Antibody design against the DUF7344 domain-containing protein from Halostagnicola

Target, the DUF7344 domain-containing protein: MSRETAYRLLSKSRRRHLLTLLFELEEESLETLGRKIAARETDESPSDVPERTYTRVVTALIHCHIPYLADYGLVDYDRETRTVTLETAARERFPFQTTEEQFFTSLAD
Starting binder, an antibody Fv (H: heavy chain, L: light chain, each numbered sequentially from 1): VH: QVQLQESGPGLVAPSQSLSITCTVSGFPLSYYSVNWVRQPPGKGLEWLGMISGLGSTLYNSALKSRLSISKDNSKSQVFLKMNSLHTDDTARYYCARRRYKALLYWGQGTTLTVSS VL: DIVLTQSPASLSASVGETVTITCRASGNINGVLAWYQQKQGKSPQLLVYYASRLVDGVPSRFSGSGSGTQYSLKINSLQPEDFGSYYCQHAEDLTVTFGGGTKLEIK

Here is the predicted structure of the unmutated complex.
Amino acid sequence: MSRETAYRLLSKSRRRHLLTLLFELEEESLETLGRKIAARETDESPSDVPERTYTRVVTALIHCHIPYLADYGLVDYDRETRTVTLETAARERFPFQTTEEQFFTSLAD
Amino acid sequence: QVQLQESGPGLVAPSQSLSITCTVSGFPLSYYSVNWVRQPPGKGLEWLGMISGLGSTLYNSALKSRLSISKDNSKSQVFLKMNSLHTDDTARYYCARRRYKALLYWGQGTTLTVSS
Amino acid sequence: DIVLTQSPASLSASVGETVTITCRASGNINGVLAWYQQKQGKSPQLLVYYASRLVDGVPSRFSGSGSGTQYSLKINSLQPEDFGSYYCQHAEDLTVTFGGGTKLEIK
């Protein structure tokens, strides 16, 4: 994958948040990912996220961001279990991420 | 082929500390978490805690004050330490790797006996 | 902090019978439930994940079902090798919780 393609994949904060979570969790439900991402975007705890914000995030994940990352082999989405899994290829292309800032900083370089 | 193997002291006196090592192969510890589970004789399974690929730790809240989990990625080893042992800590100790929100790969376990 | 309650605690059945073991969660776990078999002196082995999916190589006489707070493991046509203990398990984020177990004895 080219450096230019990597910049495009990671141009959206929501995609960076998703990958950062999956690097720690390995795999997780769409609902939990949606709540955690919405919480980061609103600077709230996951339990305090408004339902409408959560719904907007989940909708964008399932219809836009997850399919886009899956097309590049970075994540896998199982529709039956509604679970997103980080693929080994993602770990090999982005070899170590401990925080969103480190992830984003590696892109800027 | 994912493999995990535990090794520990076997017998330890009360009030002392336990150290058990989990040696893994077939996967890098920098990518995947490892979980610790114990089972007292004739009793059920008790999750103790985990260390993530990135090094974050979580512990069973009932045991948190006595537990420490660490690892050495380059040696493919995970370490479980427990202080202030009681006879109630007598159990078989397992390390396991997570998949499908479950523990798919288990070590054979190592038995710890806490006795004078 | 989900609590899992298994029933029965022990069960005796004959070869060829069908048995059902249940696991009740203290709150909705959305199908994130696993079942394990543990034979005497051995490590637990995962049988079922996501409530109803069988691990490769597990005989089709095993099946899992349930939703919400109520889940079951069914074993059709019991075989002598099926005796042992059975555990349900839930995971939330990075934490893992086990049920209390069910001992299955074959007559």
All structures and outcomes here were computed from modelled interfaces; none was measured in an experiment.

1. After H:S52K together with L:D93N, how well does this binder bind?
Result: Probably far less well than before. H:S52, in CDR-H2, hydrogen bonds to the target's E24, on a helix. L:D93, in CDR-L3, forms a salt bridge with the target's K36 but also sits close to E28, a like charge. The model finds no reliable placement for either new side chain, so the new contacts can't be read. Asparagine has no charge to offer K36, which may contribute, but the pair doesn't show which mutation does the harm. The parent sequence stays as it was.

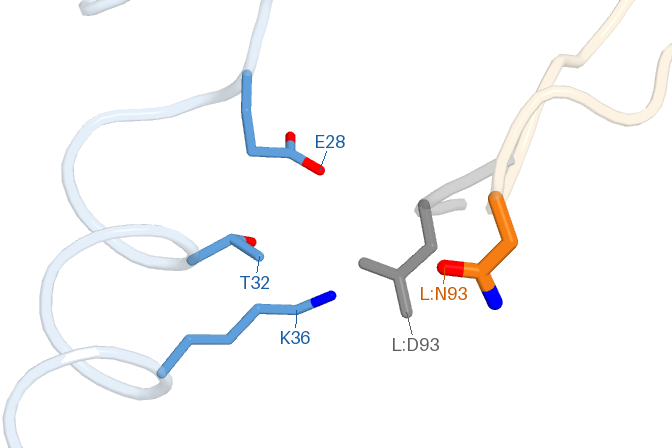
L:D93N with the target's E28, T32 and K36; the old side chain is gray, the new one orange and the target's residues blue. Only one of the repeated predictions is pictured each time, with dashes for its possible hydrogen bonds; the discussion ignores those that don't recur across predictions.

2. In terms of binding, is the H:S52R variant an improvement or a regression over the parent sequence?
Result: A regression, and a large one by prediction. On paper, a positive arginine facing the negative E24 looks attractive. Yet the small serine already hydrogen bonds to E24, and the model can't place the arginine dependably. A likely reason is size: this spot seems to suit a small side chain better than a long one, whatever its charge. The parent sequence is unchanged.

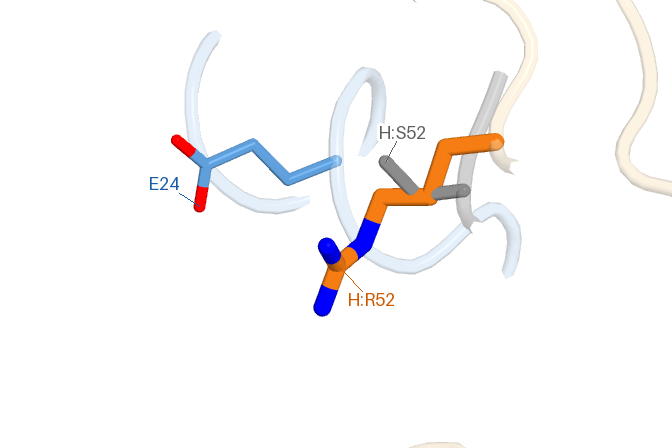
H:S52R with the target's E24.

3. I'm tempted to drop L:D93E from the panel. Would that mean missing a better binder?
Result: Yes, keep it; it is predicted to bind better. Glutamate carries the same negative charge as aspartate on a side chain one carbon longer. It keeps the salt bridge with the target's K36, adds packing on T32 of the same helix, and is no longer listed close to E28. The extra length plausibly accounts for the gain, even though H:L54 loses its packing on Q97 and L:R53 its packing on E80. L:E93 is carried forward in the parent sequence.

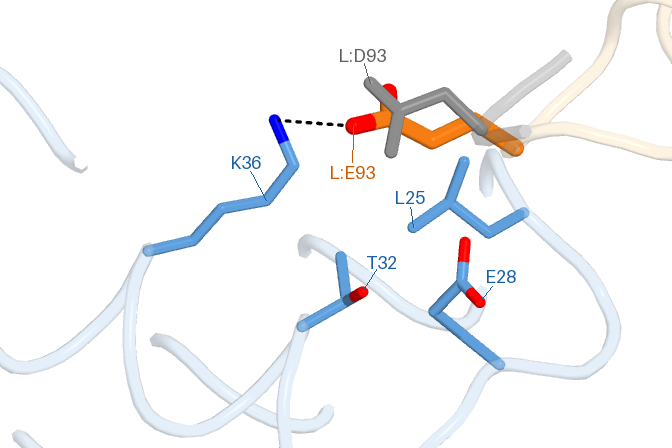
L:D93E with the target's L25, E28, T32 and K36.

4. Choose one label for H:Y100H: beneficial, detrimental, or neutral.
Result: Neutral, as far as the model can tell. H:Y100 lies in CDR-H3, and its contact with the target's E27 is a hydrogen bond made by its backbone. Histidine makes the same bond. Since the side chain isn't what holds E27, swapping it probably matters little. The parent sequence keeps its tyrosine for now.

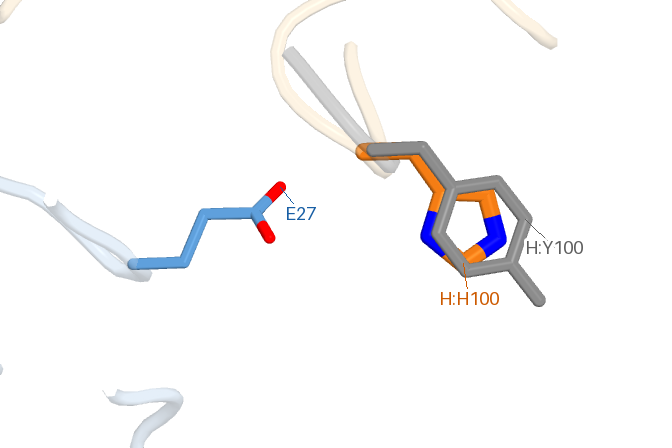
H:Y100H with the target's E27.

5. After H:Y32M, how well does this binder bind?
Result: Probably far less well than before. H:Y32, in CDR-H1, hydrogen bonds to T88 on a target helix. Methionine has neither a hydroxyl nor an aromatic ring, so it can't replace that bond in kind, and this is the likely cost. The model gives no trustworthy position for the new side chain. The parent sequence stands.

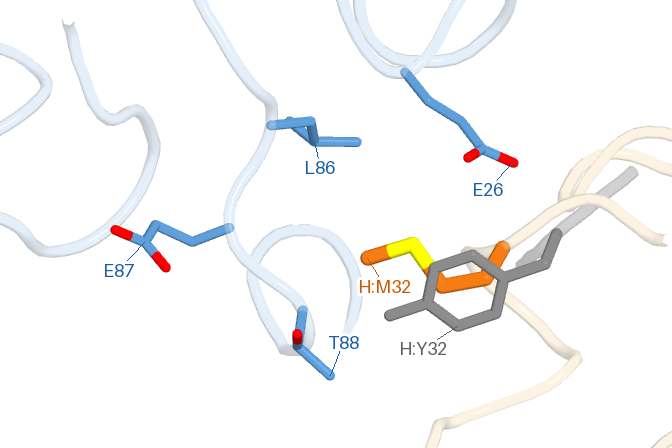
H:Y32M with the target's E26, L86, E87 and T88.

6. In terms of binding, is the variant with H:S52I and L:E93I an improvement or a regression over the parent sequence?
Result: A regression, predicted to be large. Before the change, H:S52 bonds to the target's E24, while L:E93 pairs with K36 and packs on T32. Isoleucine is greasy and uncharged, so it can make neither the hydrogen bond nor the salt bridge. That fits the drop, though the two mutations can't be separated and neither new side chain is placed with confidence. The parent sequence is kept.

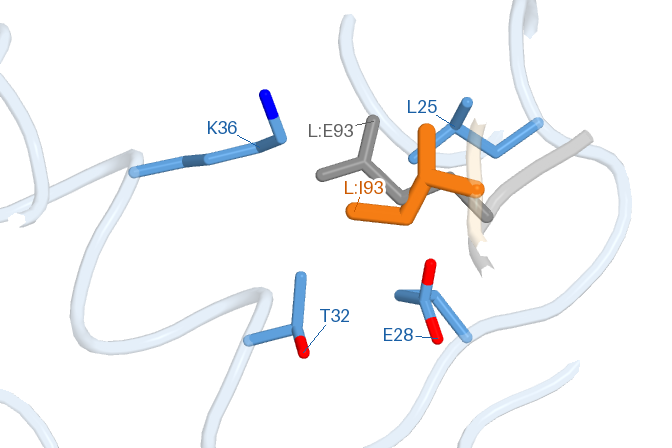
L:E93I with the target's L25, E28, T32 and K36.

7. I'm tempted to drop H:R98K from the panel. Would that mean missing a better binder?
Result: No, drop it; binding is predicted to decline plainly. In CDR-H3, H:R98 only lightly touches the target's L25, E26 and E27, and lysine keeps just a light touch on E26. L:E93 gains a backbone hydrogen bond to E28, but H:L54 loses its packing on T98. Lysine has the same charge, so charge alone is probably not what arginine supplies here. H:R98 remains in the parent sequence.

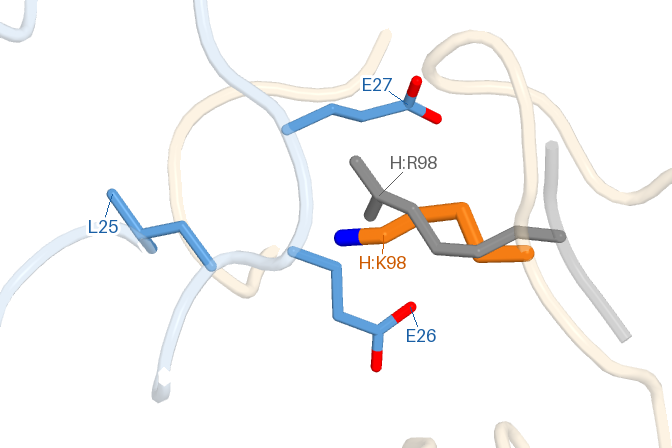
H:R98K with the target's L25, E26 and E27.

8. Choose one label for H:Y32F combined with L:Y50S: beneficial, detrimental, or neutral.
Result: Detrimental, and strongly so by prediction. Phenylalanine keeps the ring of H:Y32 but loses the hydrogen bond to the target's T88. In CDR-L2, L:Y50 hydrogen bonds to E27 and packs on T81 and T83; serine keeps only the packing on T81. L:E93 also loses T32, while the side chain of H:R98 gains a hydrogen bond to the backbone of L25. The lost tyrosine contacts probably outweigh that gain, but the blame can't be divided. The parent sequence doesn't change.

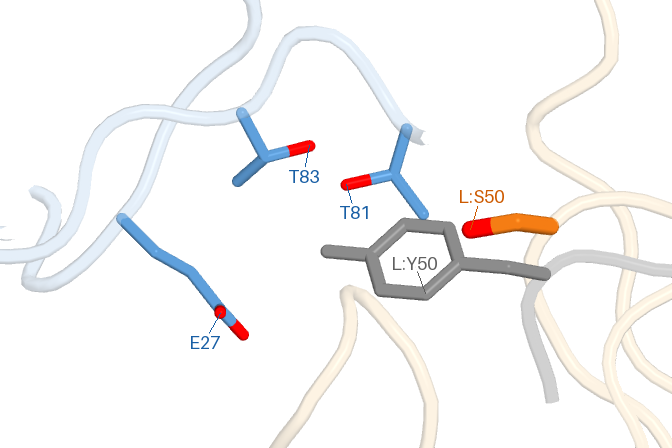
L:Y50S with the target's E27, T81 and T83.

9. After H:S52K and H:Y100K, how well does this binder bind?
Result: Probably far less well than before. The parent sequence has H:S52 bonded to the target's E24 and the backbone of H:Y100 bonded to E27. Two lysines near two glutamates might sound ideal, yet the model can't settle either one. Bulk at position 52 is again a reasonable suspect, while the share owed to H:Y100K is unknown. Neither mutation is kept.

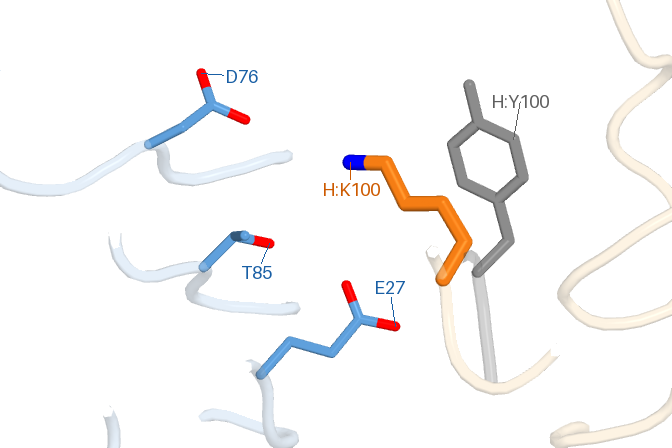
H:Y100K with the target's E27, D76 and T85.

10. In terms of binding, is the variant with H:L29V and H:Y100H an improvement or a regression over the parent sequence?
Result: An improvement, by prediction. H:Y100H alone came out neutral on this same parent, so the gain appears only once H:L29V joins it. Whether valine would do as much alone is untested. Position 29, in CDR-H1, has no steady target contact before or after, and the backbone bond from position 100 to E27 persists. Elsewhere, H:Y32 now packs on R91, and the side chain of H:R98 bonds to the backbone of L25. Valine's smaller size may let the loop settle differently, but the contacts don't prove it. Both mutations are carried forward, alongside L:E93.

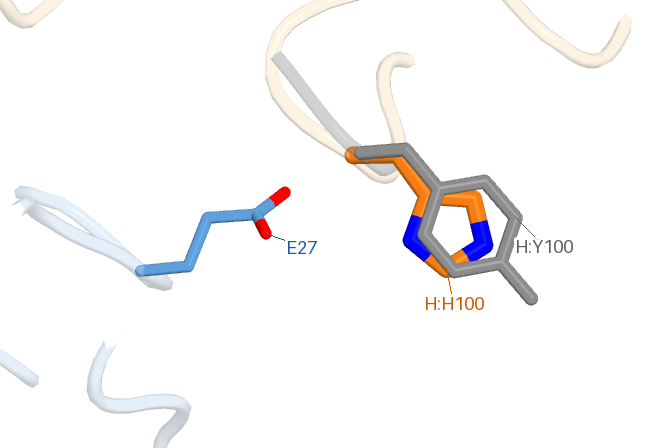
H:Y100H with the target's E27.

11. I'm tempted to drop the pair L:E93H and L:L94Y from the panel. Would that mean missing a better binder?
Result: No, drop it; binding is predicted to fall sharply. The surprise is how good the new contacts look: L:H93 hydrogen bonds to the target's E28, and L:Y94 bonds to E24 and packs on E24 and L25, where leucine packed on L25 alone. But the salt bridge with K36 and the packing on T32 are gone, and on the heavy chain H:Y32 trades R91 for E26, H:R98 loses its bond to L25 and H:K101 its packing on E27. Losing the negative charge opposite K36 is a likely part of the cost. The parent sequence stays.

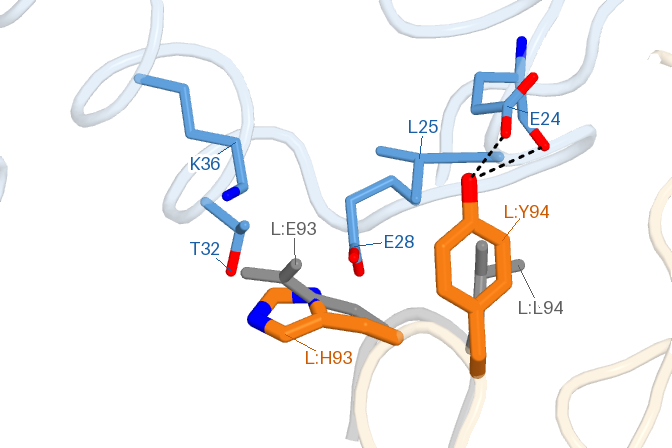
L:E93H and L:L94Y with the target's E24, L25, E28, T32 and K36.

12. Choose one label for H:S56T: beneficial, detrimental, or neutral.
Result: Neutral, according to the prediction. H:S56, in CDR-H2, hydrogen bonds to the target's E24, and so does threonine. Both side chains carry a hydroxyl, which is probably why the swap costs nothing. The parent sequence keeps serine.

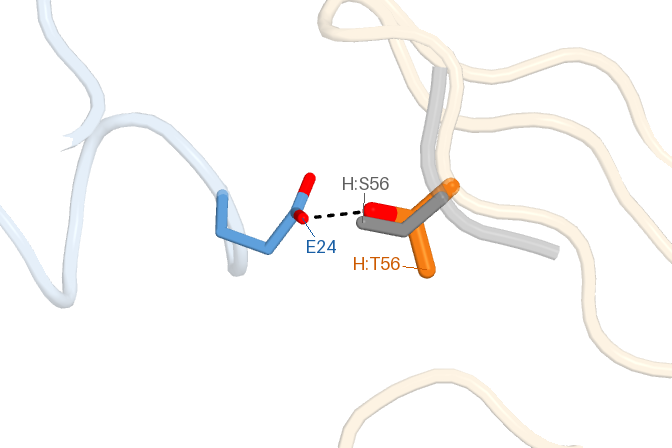
H:S56T with the target's E24.

13. After H:Y32I and H:R98S, how well does this binder bind?
Result: Probably far less well than before. H:Y32 gives up its bond to the target's T88 and its packing on R91, and H:R98 its bond to the backbone of L25; both replacements just brush E26. H:S33 loses its hydrogen bonds to E26 and H:K101 its packing on E27. H:R97 gains a salt bridge with E26, evidently not enough to compensate. Isoleucine and serine are too short or too greasy to do the old jobs, though their shares of the loss can't be told apart. The parent sequence holds.

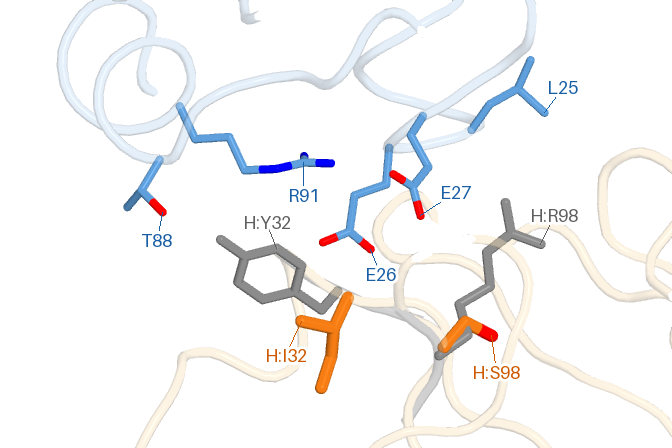
H:Y32I and H:R98S with the target's L25, E26, E27, T88 and R91.

14. In terms of binding, is the H:R99K variant an improvement or a regression over the parent sequence?
Result: Neither; it is predicted to perform on par. H:R99, in CDR-H3, only grazes the target's E27, and lysine does the same with the same charge, so little probably hangs on the choice. Oddly, H:R98 loses its bond to L25 and L:Y50 its packing on T83, and the contacts don't explain why that costs nothing. The parent sequence keeps arginine.

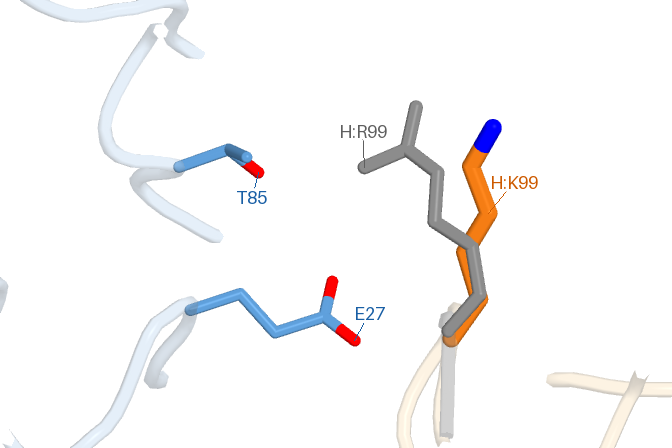
H:R99K with the target's E27 and T85.

15. I'm tempted to drop the pair H:Y31I and H:S33T from the panel. Would that mean missing a better binder?
Result: No, drop it; binding is predicted to decline severely. Both positions are in CDR-H1. H:I31 keeps the backbone bond to the target's R91 and the packing there but loses E92, and H:T33 keeps both bonds to E26. Further off, H:L54 loses T98, H:R98 loses L25 and H:H100 loses E27. Swapping an aromatic ring for a smaller side chain may start this, but the contacts don't settle which mutation is responsible. The parent sequence is unchanged.

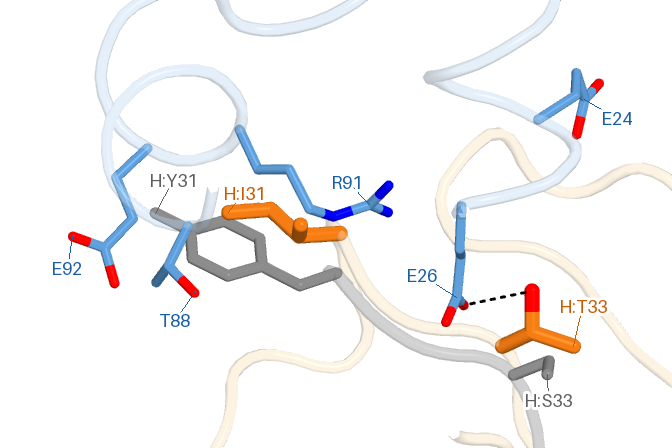
H:Y31I and H:S33T with the target's E24, E26, T88, R91 and E92.

The best design overall is therefore the one from the tenth question, carrying L:D93E, H:L29V and H:Y100H. It is predicted to bind far better than the starting binder.
Final binder: VH: QVQLQESGPGLVAPSQSLSITCTVSGFPVSYYSVNWVRQPPGKGLEWLGMISGLGSTLYNSALKSRLSISKDNSKSQVFLKMNSLHTDDTARYYCARRRHKALLYWGQGTTLTVSS VL: DIVLTQSPASLSASVGETVTITCRASGNINGVLAWYQQKQGKSPQLLVYYASRLVDGVPSRFSGSGSGTQYSLKINSLQPEDFGSYYCQHAEELTVTFGGGTKLEIK

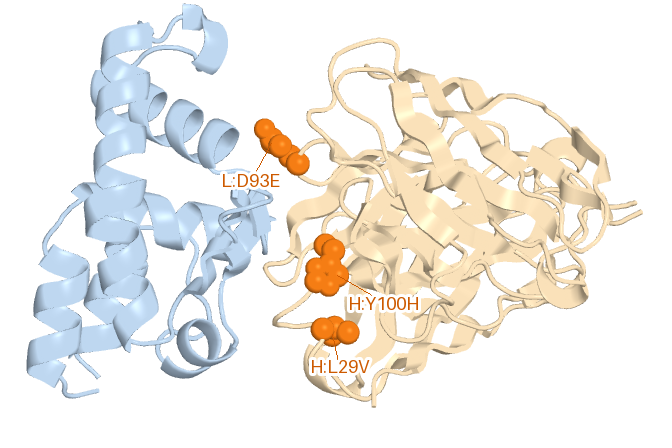
The whole final complex, with the target pale blue, the binder pale orange and the side chains that differ from the start as orange spheres.

So what does this target want from a binder? Its face is rich in acid, with the basic K36 and R91 among it, and the predictions favor matching each spot rather than adding positive charge everywhere. At H:52, facing E24, keep a small serine: arginine fails alone, and lysine and isoleucine fail in pairs. At H:56, serine or threonine serves. Keep tyrosine at H:32: methionine fails alone, phenylalanine and isoleucine in company. Keep arginine at H:98, where even lysine is worse; H:99 accepts either. At H:100 the backbone makes the contact, so tyrosine or histidine will do. At L:93, use an acid for K36, and glutamate rather than aspartate. L:Y50 and L:L94 look worth keeping, as do H:Y31 and H:S33, but they were changed only in pairs. H:L54, H:K101 and L:R53 make contacts too, though none was varied. Above all, avoid judging a mutation by its new contacts alone.